# A minibinder for a flavin reductase-like protein

The starting design is an 81-residue minibinder with three helices and a short tail. Its target is a flavin reductase-like, FMN-binding protein from Hyphomicrobiales.

Target sequence: MPDPIEFKLAEFKLAMRRLAAGVSIVTTIDGEKPHGFAATSVTSVSADPSPLLLVCVNKSVSCHDLMLASGRFCVNVLSEADVETARLFSSSEDRHRRFDLCRWETLSTGAPALTGALASFDCRIHRAVEVQTHTVLFGEVVETRLINDDLHPLVYIDGRFDGLRCSTSAGATS

Starting binder: NEREIRLGRAILEDKKTLLEQLKHVTSDESAIKEYEELLKDYEENFKKFKKTGDQELFKRMFKDYRRMEEIMDKHDSLHRQ

In silico complex, binder last:
Amino acid sequence: MPDPIEFKLAEFKLAMRRLAAGVSIVTTIDGEKPHGFAATSVTSVSADPSPLLLVCVNKSVSCHDLMLASGRFCVNVLSEADVETARLFSSSEDRHRRFDLCRWETLSTGAPALTGALASFDCRIHRAVEVQTHTVLFGEVVETRLINDDLHPLVYIDGRFDGLRCSTSAGATS
Amino acid sequence: NEREIRLGRAILEDKKTLLEQLKHVTSDESAIKEYEELLKDYEENFKKFKKTGDQELFKRMFKDYRRMEEIMDKHDSLHRQ
Repeated sequence: MPDPIEFKLAEFKLAMRRLAAGVSIVTTIDGEKPHGFAATSVTSVSADPSPLLLVCVNKSVSCHDLMLASGRFCVNVLSEADVETARLFSSSEDRHRRFDLCRWETLSTGAPALTGALASFDCRIHRAVEVQTHTVLFGEVVETRLINDDLHPLVYIDGRFDGLRCSTSAGATS
Repeated sequence: NEREIRLGRAILEDKKTLLEQLKHVTSDESAIKEYEELLKDYEENFKKFKKTGDQELFKRMFKDYRRMEEIMDKHDSLHRQ
């Protein structure tokens, strides 16, 4: 039998896969070199006195230290059309090509903003708190963009990418 | 016991779903093949475990589970998250 801690950790991980989450690309920049990763841990914190969000960043993410040093990041909310971008930013392969698939621009901080996203939140780091294997980054949102109004968000659930299910065809036509 | 069977089943279904995600995020055919072999071994041992309650089978299942988790952690950063 696995030890009790390992058993409980397995249960925790399986249960967490049932927590549906929107998928974002979190970006930063080092001089002129863009960096980023796919994230499912973005959450709003508060709006007063200024808009705050957070993201939990695994210290093993290649740009973790760079994000902390730069003090800035952009959260780019993905639609179902962005599934290949999500795959590319979550894959360990071809990291140098991550920014080639889509078009990026910059907002206030200079971090890459995805021109086809549902929305972008351009942030300066408000606070960083190390907890176990992760850093919780609190971002003060210095610019918000509503971009693509076709609201079909990319969702991560059960360890895979999915989307929102439409209800049964709205009203039978006849 | 019932909790062990429930966890064993949940892991099996999880790893079946994750196989498709693994194929989606990597082209590493050797990693995919290793994962498929581990999953097959896991499922065979789980069927026997359900009938016998043999704790050595459960230990072998968890060895497979750990290795499948390692493969996913290496290839899919959202899984690692």

Binder helices 1 and 3 lie against the target helix bearing F7, A10 and R17, and helix 1 continues toward target R87 and F161. The tail runs alongside target S90, setting binder L78 among target A38, A39, Y156 and F161.

All structures and binding changes here are computational predictions, not experimental observations. Each mutant carries replacements in the binder and is compared with the baseline, the best design so far.

## I11S+S77L+H79N

Binder I11 grazes target L14, while S77 and H79 hydrogen-bond to target S90 and R17, respectively. If we swap in I11S+S77L+H79N, does the binder hold on any differently?

Prediction: Not really, and the baseline stays. L77 keeps the backbone-to-backbone bond with target S90, and N79 still bonds to target R17, which may explain the tolerance.

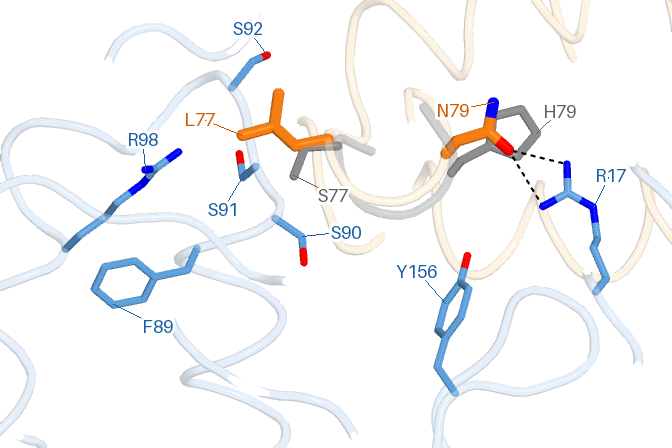
S77L+H79N near target R17, S90 and S91, with old side chains gray, new ones orange and target residues blue. Here and below, any dashes link polar atoms that lie close in one sampled model; the text follows the consensus of the predictions, so the two can differ.

## H75Y

Binder H75 only brushes target S90, S91 and S92. Is binding lost with H75Y?

Prediction: No, it is preserved, and the baseline stands. Y75 gains a hydrogen bond to target S92, but through its backbone, so the larger ring seems to add little.

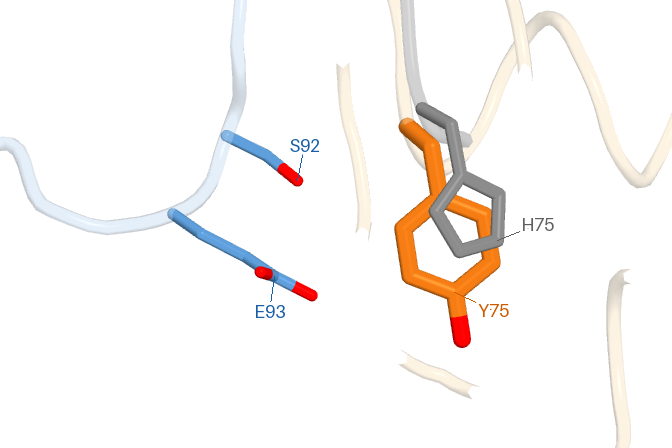
H75Y beside target S92 and E93.

## R66Q+H75I

Binder R66 forms a salt bridge with target E6, and H75 skims the target near S92. Could R66Q+H75I cost the binder some grip?

Prediction: No, the grip stays about as before, and neither replacement is kept. Q66 hydrogen-bonds to target E6, perhaps standing in for the bridge. I75 makes the same backbone bond as tyrosine did.

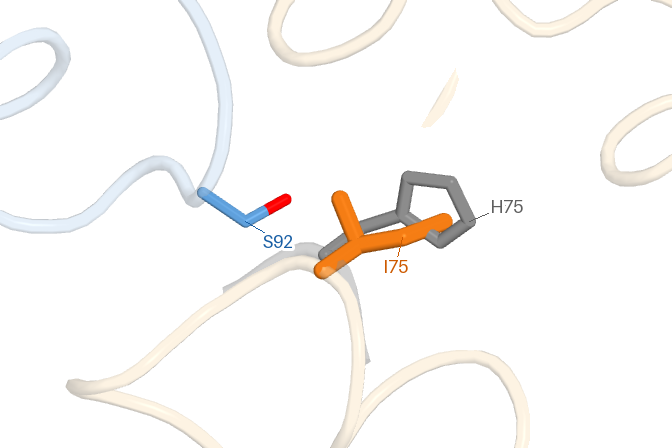
H75I beside target S92.

## R66S

Here only binder R66, the salt-bridge partner of target E6, changes. Up, down or flat: how does R66S affect binding?

Prediction: Flat, leaving the baseline in place. Serine also hydrogen-bonds to target E6, suggesting that a neutral polar group is enough here.

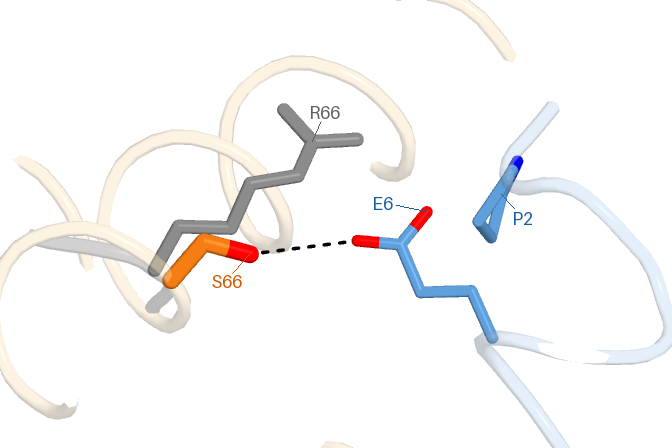
R66S near target P2 and E6.

## K59I

Binder K59 rests against target M1. Does swapping in K59I alter the binder's hold?

Prediction: Not really, so the baseline remains. Isoleucine also rests on target M1, a contact that probably has no need of lysine's charge.

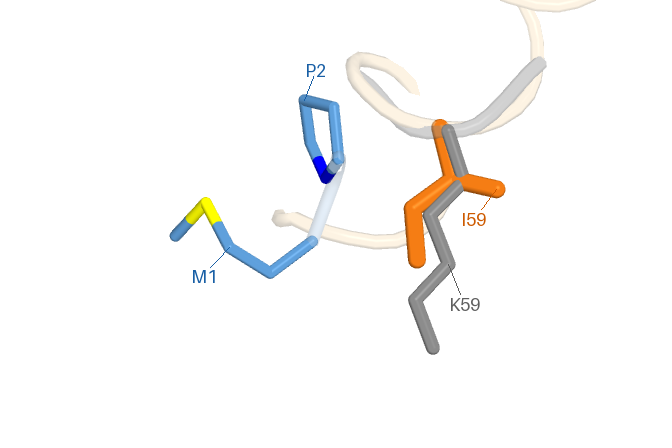
K59I near target M1 and P2.

## Q21E+K59A

Binder Q21 lies against target F161, and K59 against target M1. Is binding lost with Q21E+K59A?

Prediction: No, it is gained, and this mutant becomes the baseline. E21 keeps its contact with target F161 and adds a salt bridge to target R87, while A59 still meets target M1. The new charge pair is a plausible cause, but neither replacement is tested alone.

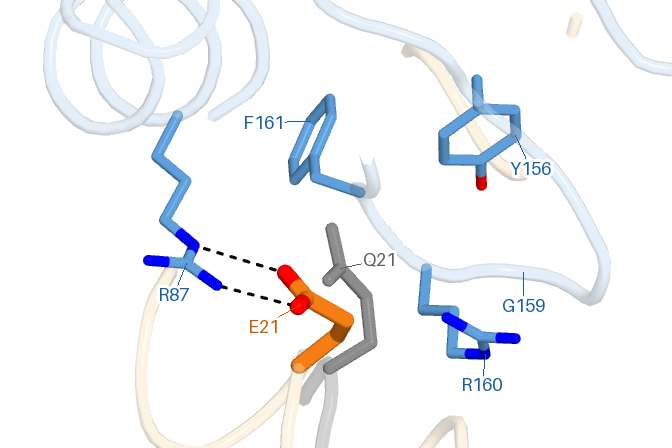
Q21E among target R87, Y156 and F161.

## H79F

Binder H79 hydrogen-bonds to target R17. Could H79F loosen the grip?

Prediction: No, the grip is much the same, and the baseline keeps histidine. Phenylalanine leans on target R17 instead, so packing may make up for the missing bond.

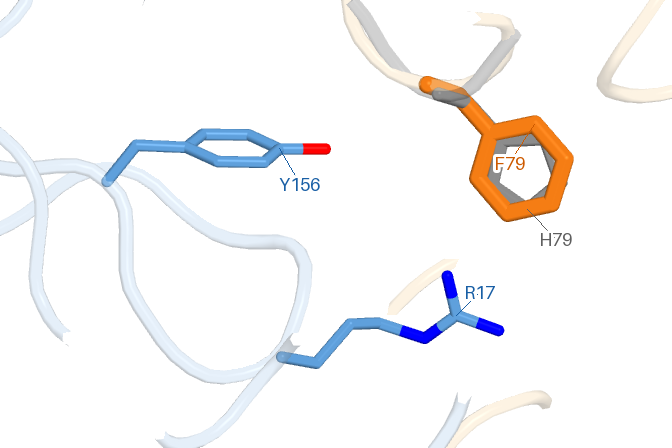
H79F near target R17 and Y156.

## D76F

Binder D76, in the tail, hardly reaches target S90. Does D76F send binding up, send it down or leave it flat?

Prediction: Up, and D76F joins the baseline. F76 settles against target S90, Y156 and F161. This lone replacement earns the credit, probably because a nonpolar ring covers the aromatic patch that the short, charged aspartate leaves unused.

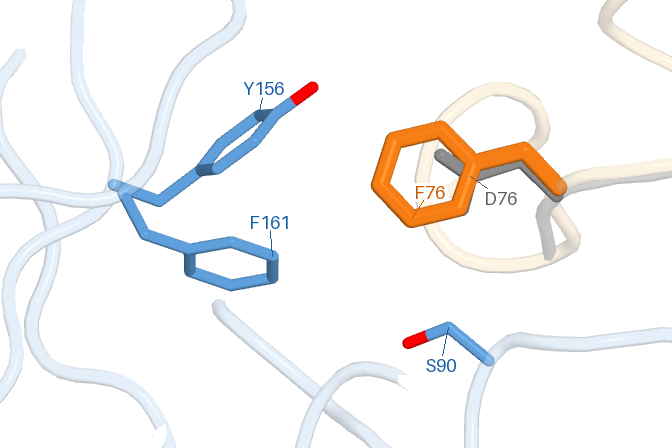
D76F against target S90, Y156 and F161.

## L7I+E21K

Binder L7 touches target F7, A10 and E11, while E21 pairs with target R87 and touches F161. With L7I+E21K, does the binder hold on any differently?

Prediction: Yes, it loses much of its hold, and the mutant is dropped. I7 trades target A10 for L14, and K21 loses the salt bridge and most of its packing. A positive charge likely suits target R87 poorly, though isoleucine's different branching may also matter.

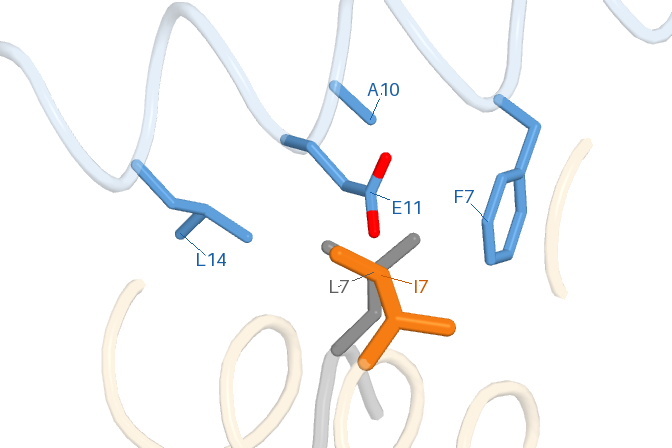
L7I among target F7, A10, E11 and L14.

## R66M+E69P+K74A

On binder helix 3, R66 and E69 form salt bridges with target E6 and K13, respectively, and the K74 backbone bonds to target S92. Is binding lost with R66M+E69P+K74A?

Prediction: Yes, it declines sharply, so the baseline stands. A74 keeps the backbone bond, but M66 and P69 make no lasting target contact. Methionine lacks the polar group that glutamine and serine offer target E6, and proline may distort the helix. Their shares of the loss cannot be separated.

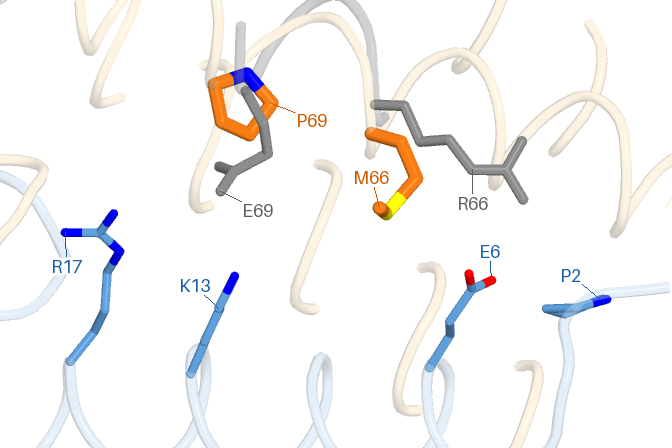
R66M+E69P near target E6, K13 and R17.

## V25N+L78G

Binder V25 touches target R87 and S91, while L78 nestles among target A38, A39, T40, Y156 and F161. Could V25N+L78G cost the binder some grip?

Prediction: Yes, the grip loosens greatly, and both replacements are discarded. N25 keeps most of valine's contacts. G78 makes a backbone bond to target N58 but loses leucine's packing, and binder F76 leaves target Y156 and F161. Losing a hydrophobic anchor probably unseats the tail, although V25N may contribute.

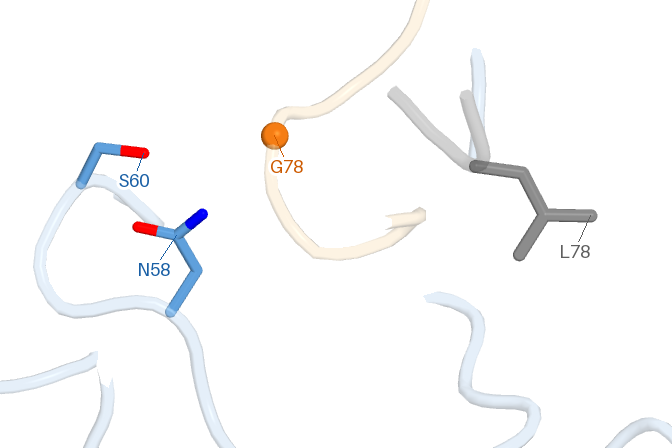
L78G near target N58 and S60, with the old binder laid onto the new pose.

## F62Y+L78Y+R80M

Binder F62 touches target P2, E6 and A10, L78 sits by target A39 and Y156, and R80 hydrogen-bonds to target N58 and S60. Up, down or flat: what does F62Y+L78Y+R80M do to binding?

Prediction: Far down, so the baseline is retained. Y62 trades target A10 for F7 and bonds to target E6. Y78 trades target A39 for S90, and M80 gives up both bonds to lie on target K13. Bulkier side chains may fit poorly, or the lost bonds may matter; no single cause is isolated.

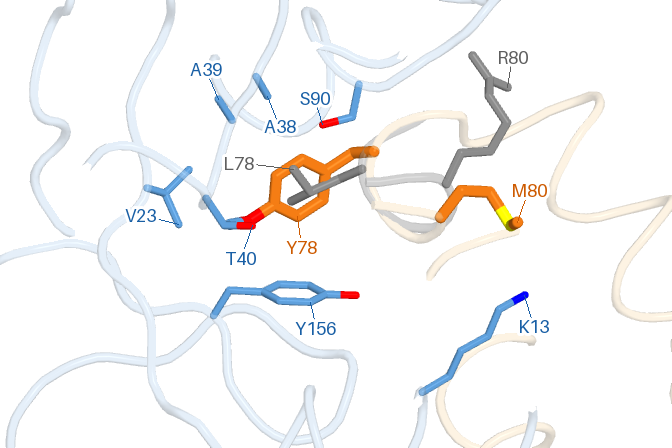
L78Y+R80M near target K13, A38, A39, T40 and Y156.

## E13R+D14L+S30D

Binder D14 touches target L14 and forms a salt bridge with target R17. Binder E13 and S30 have no consistent target partner. If we swap in E13R+D14L+S30D, does the hold change?

Prediction: Yes, the binder holds on better, and all three replacements enter the baseline. Binder L14 fits against target L14, R17 and D158. Binder R13 sits near the like-charged target R18, and D30 stays off the interface. Leucine's packing may outweigh the lost bridge, but the gain belongs to the set.

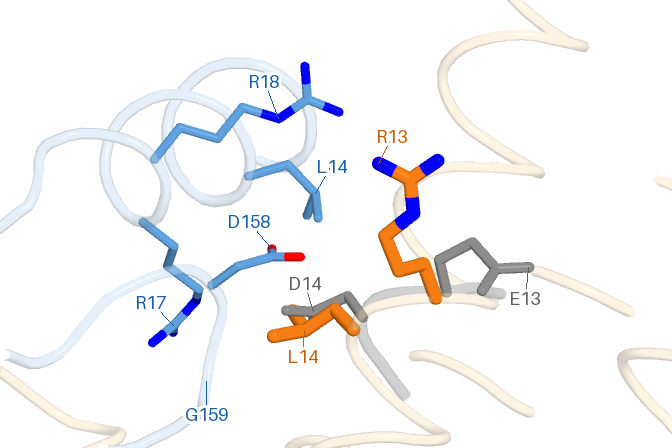
D14L+E13R near target L14, R17, R18 and D158.

## R3N+L7K+V25T

Binder R3 and L7 both cover target F7 and E11, with R3 forming a salt bridge to the latter. Binder V25 touches target R87 and S91. Is binding lost with R3N+L7K+V25T?

Prediction: Yes, it falls steeply, and the mutant is set aside. N3 disengages, K7 takes over the bridge but leaves target A10, and T25 keeps only its backbone bond to target S91. Thinner packing at both ends of helix 1 is a likely reason.

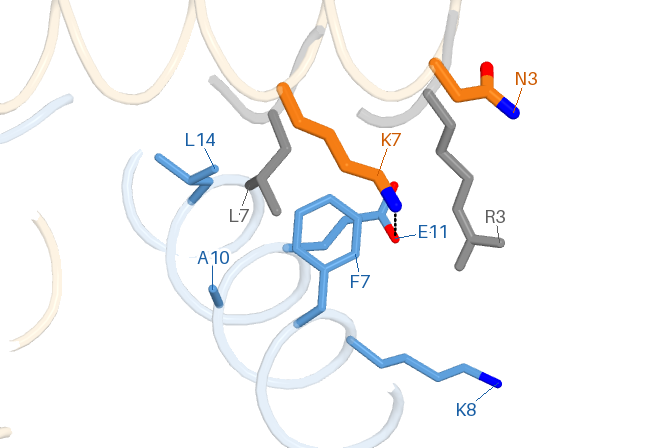
L7K+R3N near target F7, A10 and E11.

## F46Y

Binder F46, on helix 2, makes no regular contact with the target. Could F46Y weaken the grip?

Prediction: No, the grip stays about as before, and the baseline is unchanged. Y46 also sits away from the target, presumably leaving its hydroxyl no partner there.

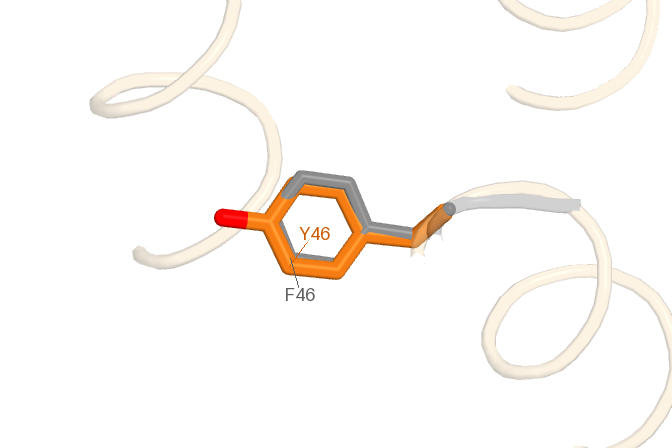
F46Y, with no target residue close enough to draw.

## The overall best design

The best design carries E13R+D14L+Q21E+S30D+K59A+D76F and is predicted to bind far better than the start.

Final binder: NEREIRLGRAILRLKKTLLEELKHVTSDEDAIKEYEELLKDYEENFKKFKKTGDQELFARMFKDYRRMEEIMDKHFSLHRQ

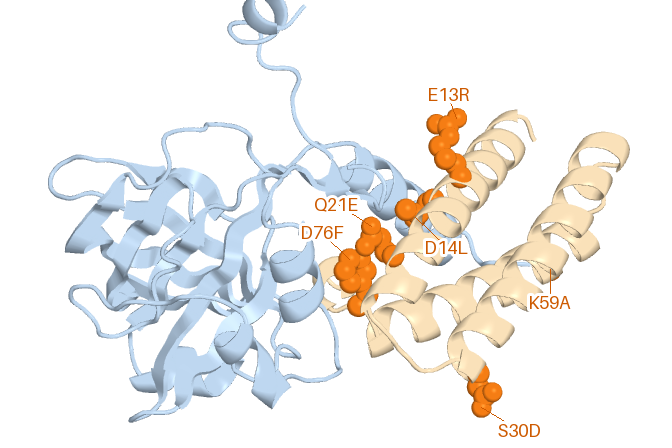
The final complex, with the target pale blue, the binder pale orange and side chains that differ from the start as orange spheres.

## What this target wants

The predictions favor hydrophobic cover for target Y156 and F161, supplied by an aromatic ring at binder position 76 and leucine at 78. On helix 1 they favor leucines at 7 and 14, valine at 25, arginine at 3 facing target E11, and glutamate at 21 facing target R87. Only F76 is supported by a single replacement; the rest are inferred from combinations.

The favored designs also keep binder F62 against target A10, a polar residue at 66 for target E6, glutamate at 69 for target K13, and arginine at 80 for target S60. Binder positions 46, 59, 75, 77 and 79 appear tolerant of the replacements tried.

The combinations with poor predicted binding suggest avoiding proline within helix 3, a positive charge at 21, glycine or tyrosine at 78, and replacements that thin the packing at 3, 7 and 25.